# Refining a minibinder against a RES family phosphorylase

The target was a RES family NAD+ phosphorylase from Paracoccaceae.

Target sequence: MPAVEAVADLRIWRILRASDLPRLMDGAHHPEGRFHHDGQPAFYCSPSPQAAGHAVAPYLRPGDGPRLLVPLRLTVAGLCDLRDPATLARLGLAGDETAVPWRPQRAAGLPATTWRASDAVRASGAPGMIYTARSAPDRWHLVLFAWNAGPGSAALAPAGPPRPFIAPG

Starting binder sequence: MSEEERRRKLERLAEQFWFNFEVVRDLYESRFSDDERFRLLYNNFNEILEDNGLPSISEEEFRRLYDRYMSQ

Structure prediction before any mutation:
Amino acid sequence: MPAVEAVADLRIWRILRASDLPRLMDGAHHPEGRFHHDGQPAFYCSPSPQAAGHAVAPYLRPGDGPRLLVPLRLTVAGLCDLRDPATLARLGLAGDETAVPWRPQRAAGLPATTWRASDAVRASGAPGMIYTARSAPDRWHLVLFAWNAGPGSAALAPAGPPRPFIAPG
Amino acid sequence: MSEEERRRKLERLAEQFWFNFEVVRDLYESRFSDDERFRLLYNNFNEILEDNGLPSISEEEFRRLYDRYMSQ
Repeated sequence: MPAVEAVADLRIWRILRASDLPRLMDGAHHPEGRFHHDGQPAFYCSPSPQAAGHAVAPYLRPGDGPRLLVPLRLTVAGLCDLRDPATLARLGLAGDETAVPWRPQRAAGLPATTWRASDAVRASGAPGMIYTARSAPDRWHLVLFAWNAGPGSAALAPAGPPRPFIAPG
Repeated sequence: MSEEERRRKLERLAEQFWFNFEVVRDLYESRFSDDERFRLLYNNFNEILEDNGLPSISEEEFRRLYDRYMSQ
């Protein structure tokens, strides 16, 4: 019997390069990321501007051009909340898979341990998952695997204008 | 942080803020009145200051920045 997942109706945030704004709803551009591989769809987002800033910080480089902070409205049922021990047990997860640094594993030619978590959630049919930040367990983020694709997917829409973003110094 | 350091950091953030705003200026000018633009940008800029460890600035101080940069 599938677990009953809460309905979420949330304000969420994404930071992207201004040049990427026309593709806001496409999700991740690269074929691999923390919770996707082989070109799997993924839409990374955060519950606050501050959380979005923390998530993007490792990827900021001098000369990247301006970035924008975009508010979105998310309506979704059936997210897997990986903070919940019962959900972890149901998915066969230990609970620390999302905390393993994925980029060093990929640089070494190894599969990313984070993919065990996202692959399990994708296989369950959930449209996405909630996870904690690696070094700050009181911060959470979400990644969507299906959005704006009809029943069972997350509904995403703009919730206000894009805003200037400046990385915390 | 000294007051002098705070002022310099505020000025750097203001310059970067308006540089970044230029990519959405046409959108804001077409979609919002001047009063709406002021309020949206005032709130956004003060959130950036807080994220950078600076106290918020008043509407009067932000008005001076806004008028300077929006007239360019």

All structures were modelled, and every binding outcome was a prediction drawn from those models rather than a measurement.

## Round 1: F17->W

Binder F17, in helix 1, lay against target P164. With F17->W, predicted affinity decreased, and the starting design remained the incumbent. Tryptophan still met P164 and binder F19 reached target P66, but binder N44 lost contact with target R163. The larger ring may have shifted how the helices sat.

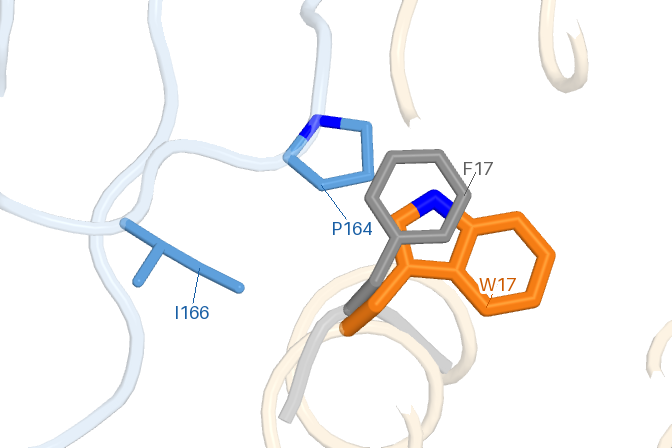
F17->W near target P164 and I166, with the old side chain gray, the new one orange and target residues blue. Throughout, dashed lines are the polar contacts of just the one model drawn; only those that persist from model to model count as bonds in the text.

## Round 2: Q16->F

Q16->F replaced a helix 1 glutamine that touched target I166. The variant ranked far lower than the incumbent and was dropped. It could not be placed reliably on the target, so no contacts explained the loss. A hydrophobic neighbour was apparently not enough to make this a good site for a rigid ring.

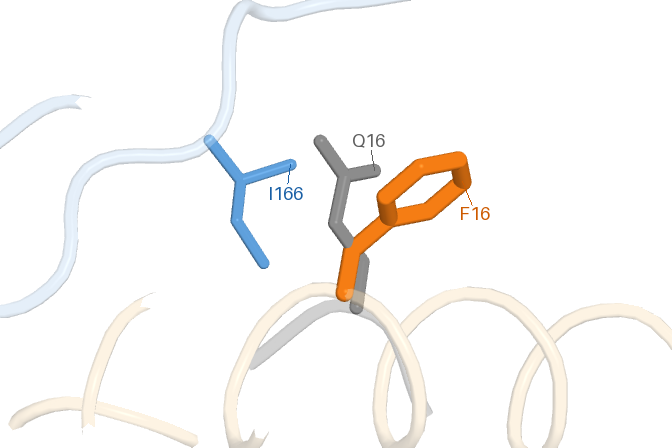
Q16->F beside target I166.

## Round 3: F17->L and V23->S

In helix 1, F17->L altered the contact with target P164, while V23->S altered the one with target A18. The pair was predicted to destabilize the complex greatly and was discarded. No dependable bound arrangement emerged. Both substitutions removed nonpolar surface, a plausible cost, but their effects could not be separated.

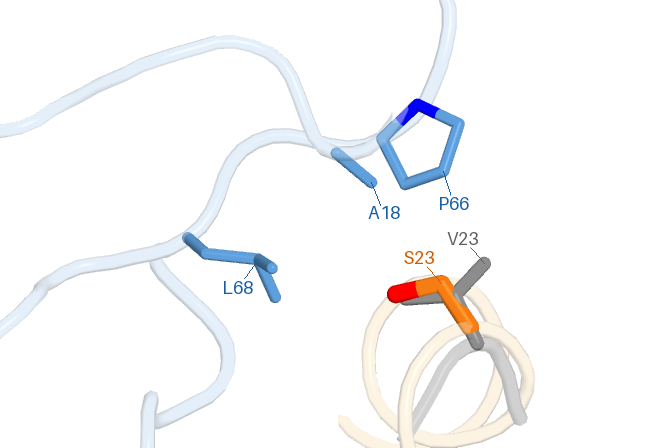
V23->S among target A18, P66 and L68.

## Round 4: I48->W

Binder I48, in helix 2, rested against target I166. Predicted affinity decreased sharply with I48->W, so isoleucine stayed. The model left the binding position uncertain. Perhaps the broad indole ring could not fit where the two isoleucines had met.

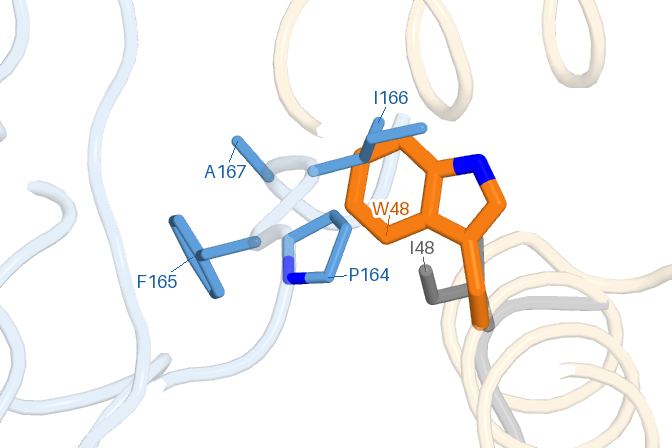
I48->W laid onto the earlier design's pose, with target P164, F165, I166 and A167.

## Round 5: V23->A

V23->A trimmed the helix 1 valine that touched target A18. This substitution was expected to enhance affinity, and the variant became the incumbent. Binder A23 now met target P66 instead. Alanine is small and favors helices, so it may have allowed a closer fit to the target loop while steadying helix 1.

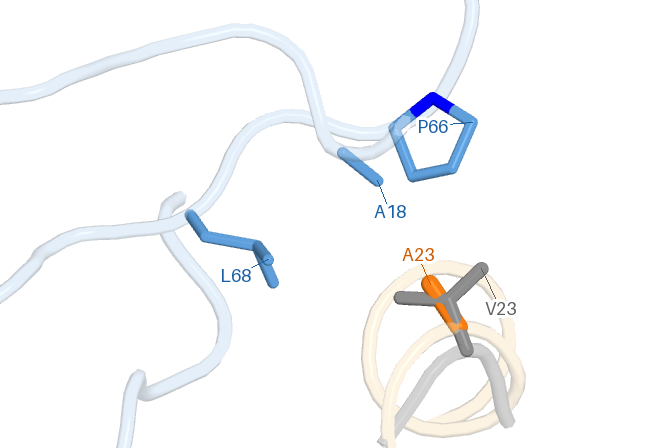
V23->A with target A18, P66 and L68.

## Round 6: N20->D

Binder N20, in helix 1, touched target P66 and P164 and hydrogen-bonded to the backbone of target F165. N20->D ranked far lower and was rejected.

Aspartate kept the proline contacts but lost the hydrogen bond. Binder F21 also parted from target P164, while binder N44 gained a hydrogen bond to target R163. The likely problem was that aspartate, though shaped like asparagine, cannot donate a side-chain hydrogen bond and brings a charge into nonpolar surroundings.

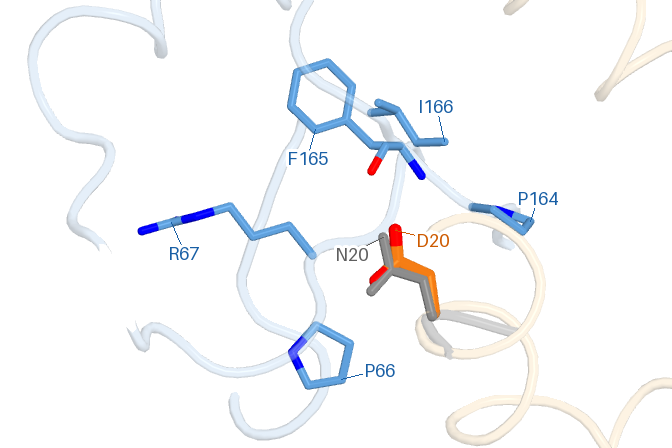
N20->D amid target P66, R67, P164, F165 and I166.

## Round 7: A23->K and N44->Y

A23->K lengthened the binder residue next to target P66, and N44->Y replaced a helix 2 residue that touched target R163. Together they were expected to reduce affinity severely, leaving the incumbent in place. The modelled complex was too uncertain to read. A long, charged lysine might have been hard to accommodate where alanine fitted, but this round isolated neither substitution.

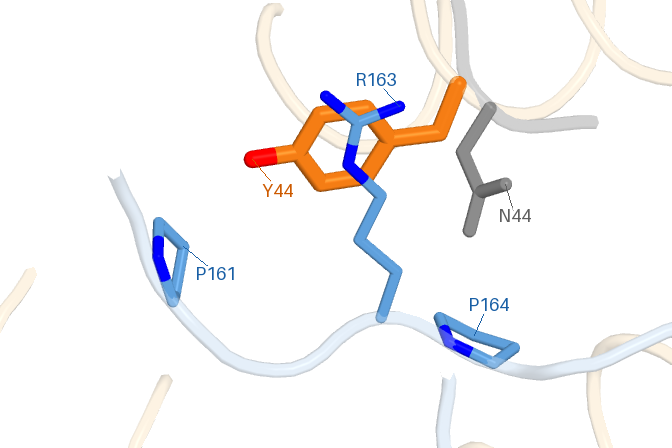
N44->Y near target P161, R163 and P164.

## Round 8: N20->D and F21->S

This round combined N20->D with F21->S. Both original binder residues touched target P164, and N20 also engaged target P66 and the F165 backbone. Predicted affinity decreased steeply, and neither substitution was kept. The binder found no well-defined position. Aspartate alone had already been very costly, so any added penalty from losing the aromatic ring was unknown.

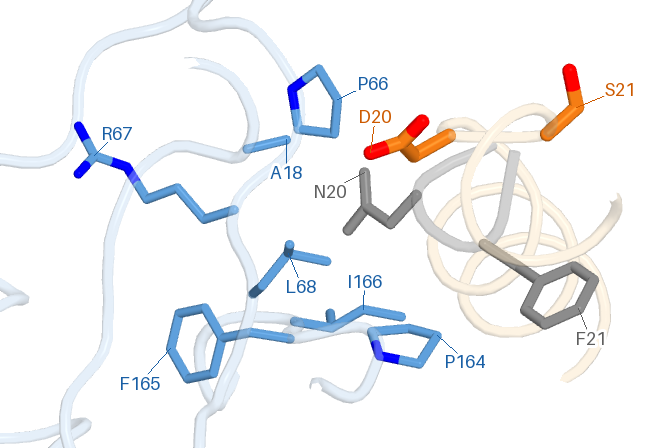
N20->D and F21->S laid onto the earlier design's pose, with target A18, P66, R67, L68, P164, F165 and I166.

## Round 9: E47->I

Binder E47, in helix 2, formed a salt bridge with target R163. E47->I was predicted to destabilize the complex and was set aside. Isoleucine made no consistent contact with the target. The loss probably reflected the missing charge pair, which a nonpolar side chain could not replace.

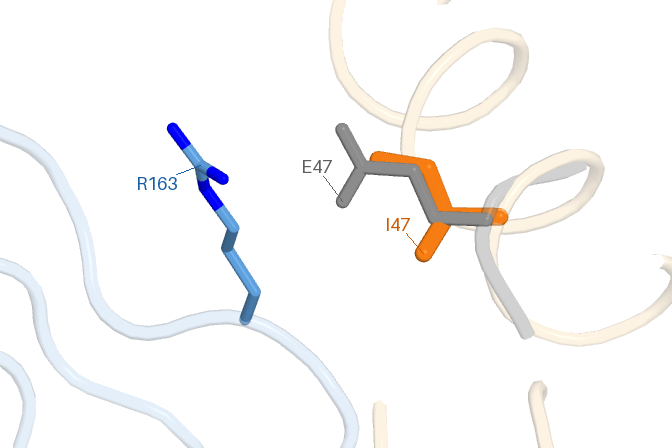
E47->I beside target R163.

## Round 10: R31->L and E47->D

R31->L changed a helix 1 residue with no regular target partner, while E47->D shortened the binder acid paired with target R163. The variant ranked far below the incumbent and went no further.

L31 likewise stayed clear of steady contact, and D47 kept the salt bridge, so the contacts did not explain the drop. A strained reach from the shorter acid or an effect of leucine within the binder were both possible.

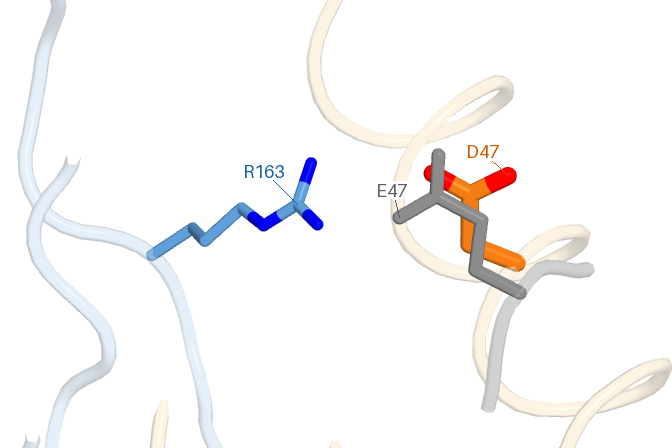
E47->D beside target R163.

## Round 11: L13->W and A23->F

L13->W and A23->F enlarged helix 1 residues that touched target I166 and P66, respectively. The pair was expected to reduce affinity and was not retained.

Binder W13 still met target I166, whereas F23 switched to target A18. Binder Q16 and N20 gained hydrogen bonds to the backbones of target A167 and R67, respectively, and binder F19 reached target G65. Added contacts thus did not guarantee a higher rank, perhaps because the bulky rings compromised the overall fit.

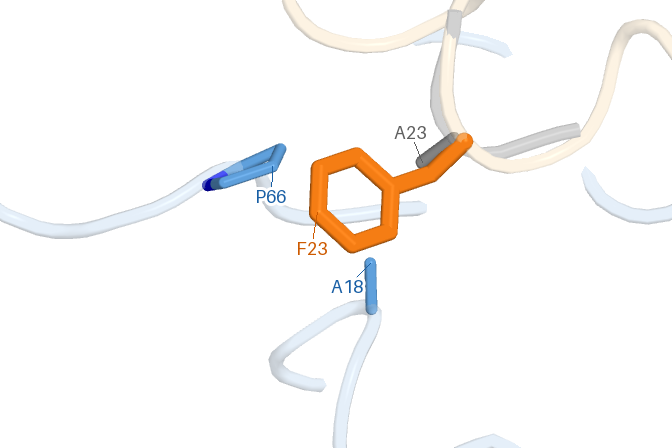
A23->F near target A18 and P66.

## Round 12: W18->Y and F19->W

W18->Y and F19->W changed adjacent aromatics in helix 1, where W18 had no persistent target contact and F19 leaned on target P66. Predicted affinity decreased, so the incumbent stood.

Y18 found no lasting partner and W19 stayed against target P66, but binder D51 lost its hydrogen bond to target Q50. That change in helix 2 suggested a shift of the whole binder, which either substitution could have caused.

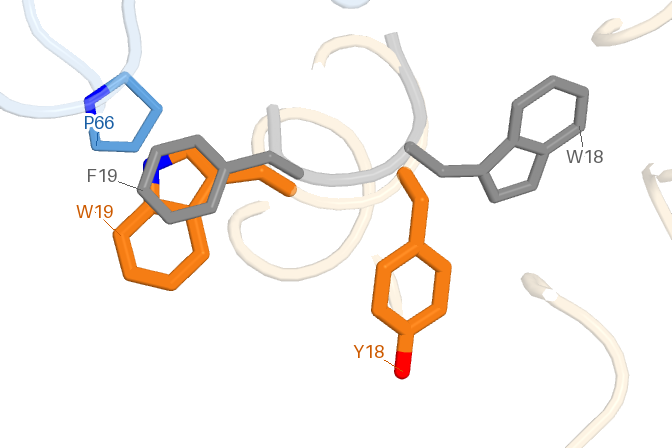
F19->W and W18->Y with target P66.

## Round 13: F32->L and N52->H

Binder F32, in a loop, touched target P161. Binder N52, in helix 2, met target P168 and hydrogen-bonded to the G169 backbone. Together, F32->L and N52->H were predicted to stabilize the complex, and both joined A23 in the incumbent.

L32 only grazed target P161, while H52 kept the P168 contact and bonded to the backbone of target A167. Binder A23 lost contact with target P66, and binder D51 lost its bond to target Q50. Histidine may have suited the target's tail better, although neither substitution was tested alone.

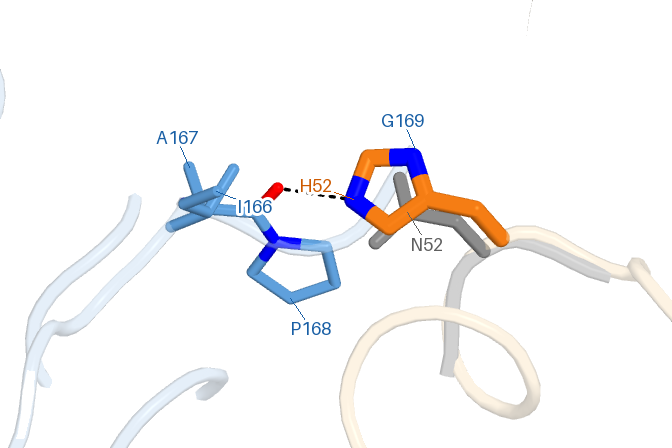
N52->H along target I166, A167, P168 and G169.

## Round 14: N44->E

N44->E put an acid where the binder's asparagine had touched target R163. It ranked lower than the incumbent and was dropped. Glutamate kept that contact and even added a salt bridge to R163. Since binder E47 already paired with this arginine, repulsion between the acids or the cost of shedding water may have outweighed the gain.

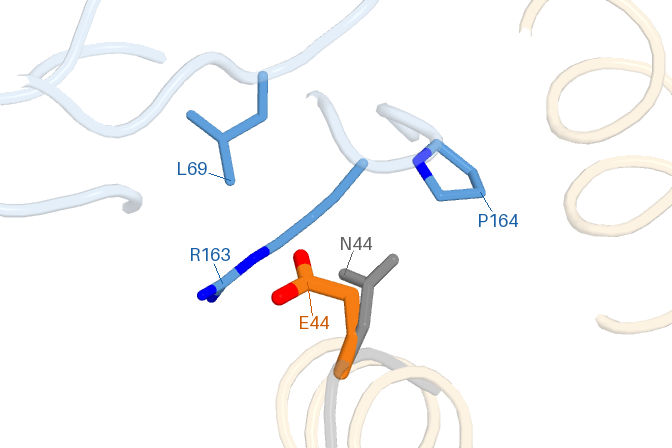
N44->E near target L69, R163 and P164.

## Round 15: E22->N and N44->Y

E22->N neutralized a helix 1 residue without a stable target contact, and N44->Y again replaced the binder asparagine against target R163. Predicted affinity increased, and both substitutions were carried forward.

N22 remained unengaged, while Y44 lay against target R163. Binder F19 reached target G65, A23 regained target P66, and N20 added a bond to the backbone of target R67. Binder L13 and L16 released target I166, and binder L40 released target P161.

Aromatic rings often sit well against arginine, which may have helped, though E22->N could also have contributed. The result also cast suspicion on lysine in round 7, with the caveat that the surrounding sequence differed.

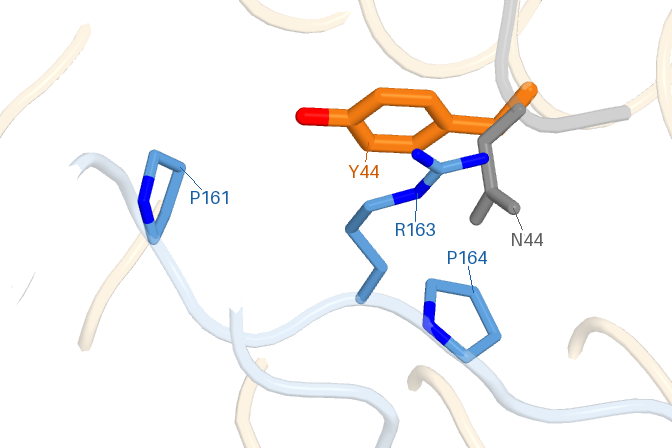
N44->Y with target P161, R163 and P164.

## What the predictions favored

The best design carried E22->N, V23->A, F32->L, N44->Y and N52->H. It ranked far higher than the start, and its interface was modelled with confidence.

Final binder sequence: MSEEERRRKLERLAEQFWFNFNAVRDLYESRLSDDERFRLLYNYFNEILEDHGLPSISEEEFRRLYDRYMSQ

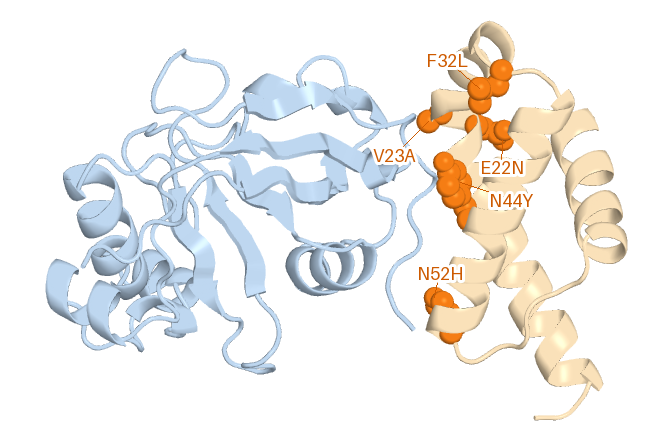
The final complex, with the target pale blue, the binder pale orange and side chains that differ from the start as orange spheres.

The predictions favored covering the target's proline-rich loops with nonpolar side chains while hydrogen-bonding to their backbone. Binder F17 and F21 met target P164, F19 and A23 met target P66, V24 and L27 met target P162, and I48 met target I166. Binder N20, Y28 and H52 supplied the backbone bonds, and D51 bonded to target Q50.

Single substitutions gave the clearest preferences on the binder: glutamine at 16, phenylalanine at 17, a neutral amide at 20, a small alanine at 23, glutamate at 47 for target R163, and isoleucine at 48. Tyrosine at 44 and histidine at 52 were supported only alongside their partner substitutions.

The predictions argued against bulkier rings at 16, 17 and 48, an acid at 20 or 44, and loss of the salt bridge at 47. They favored side chains sized to their sites over ones that merely added contacts.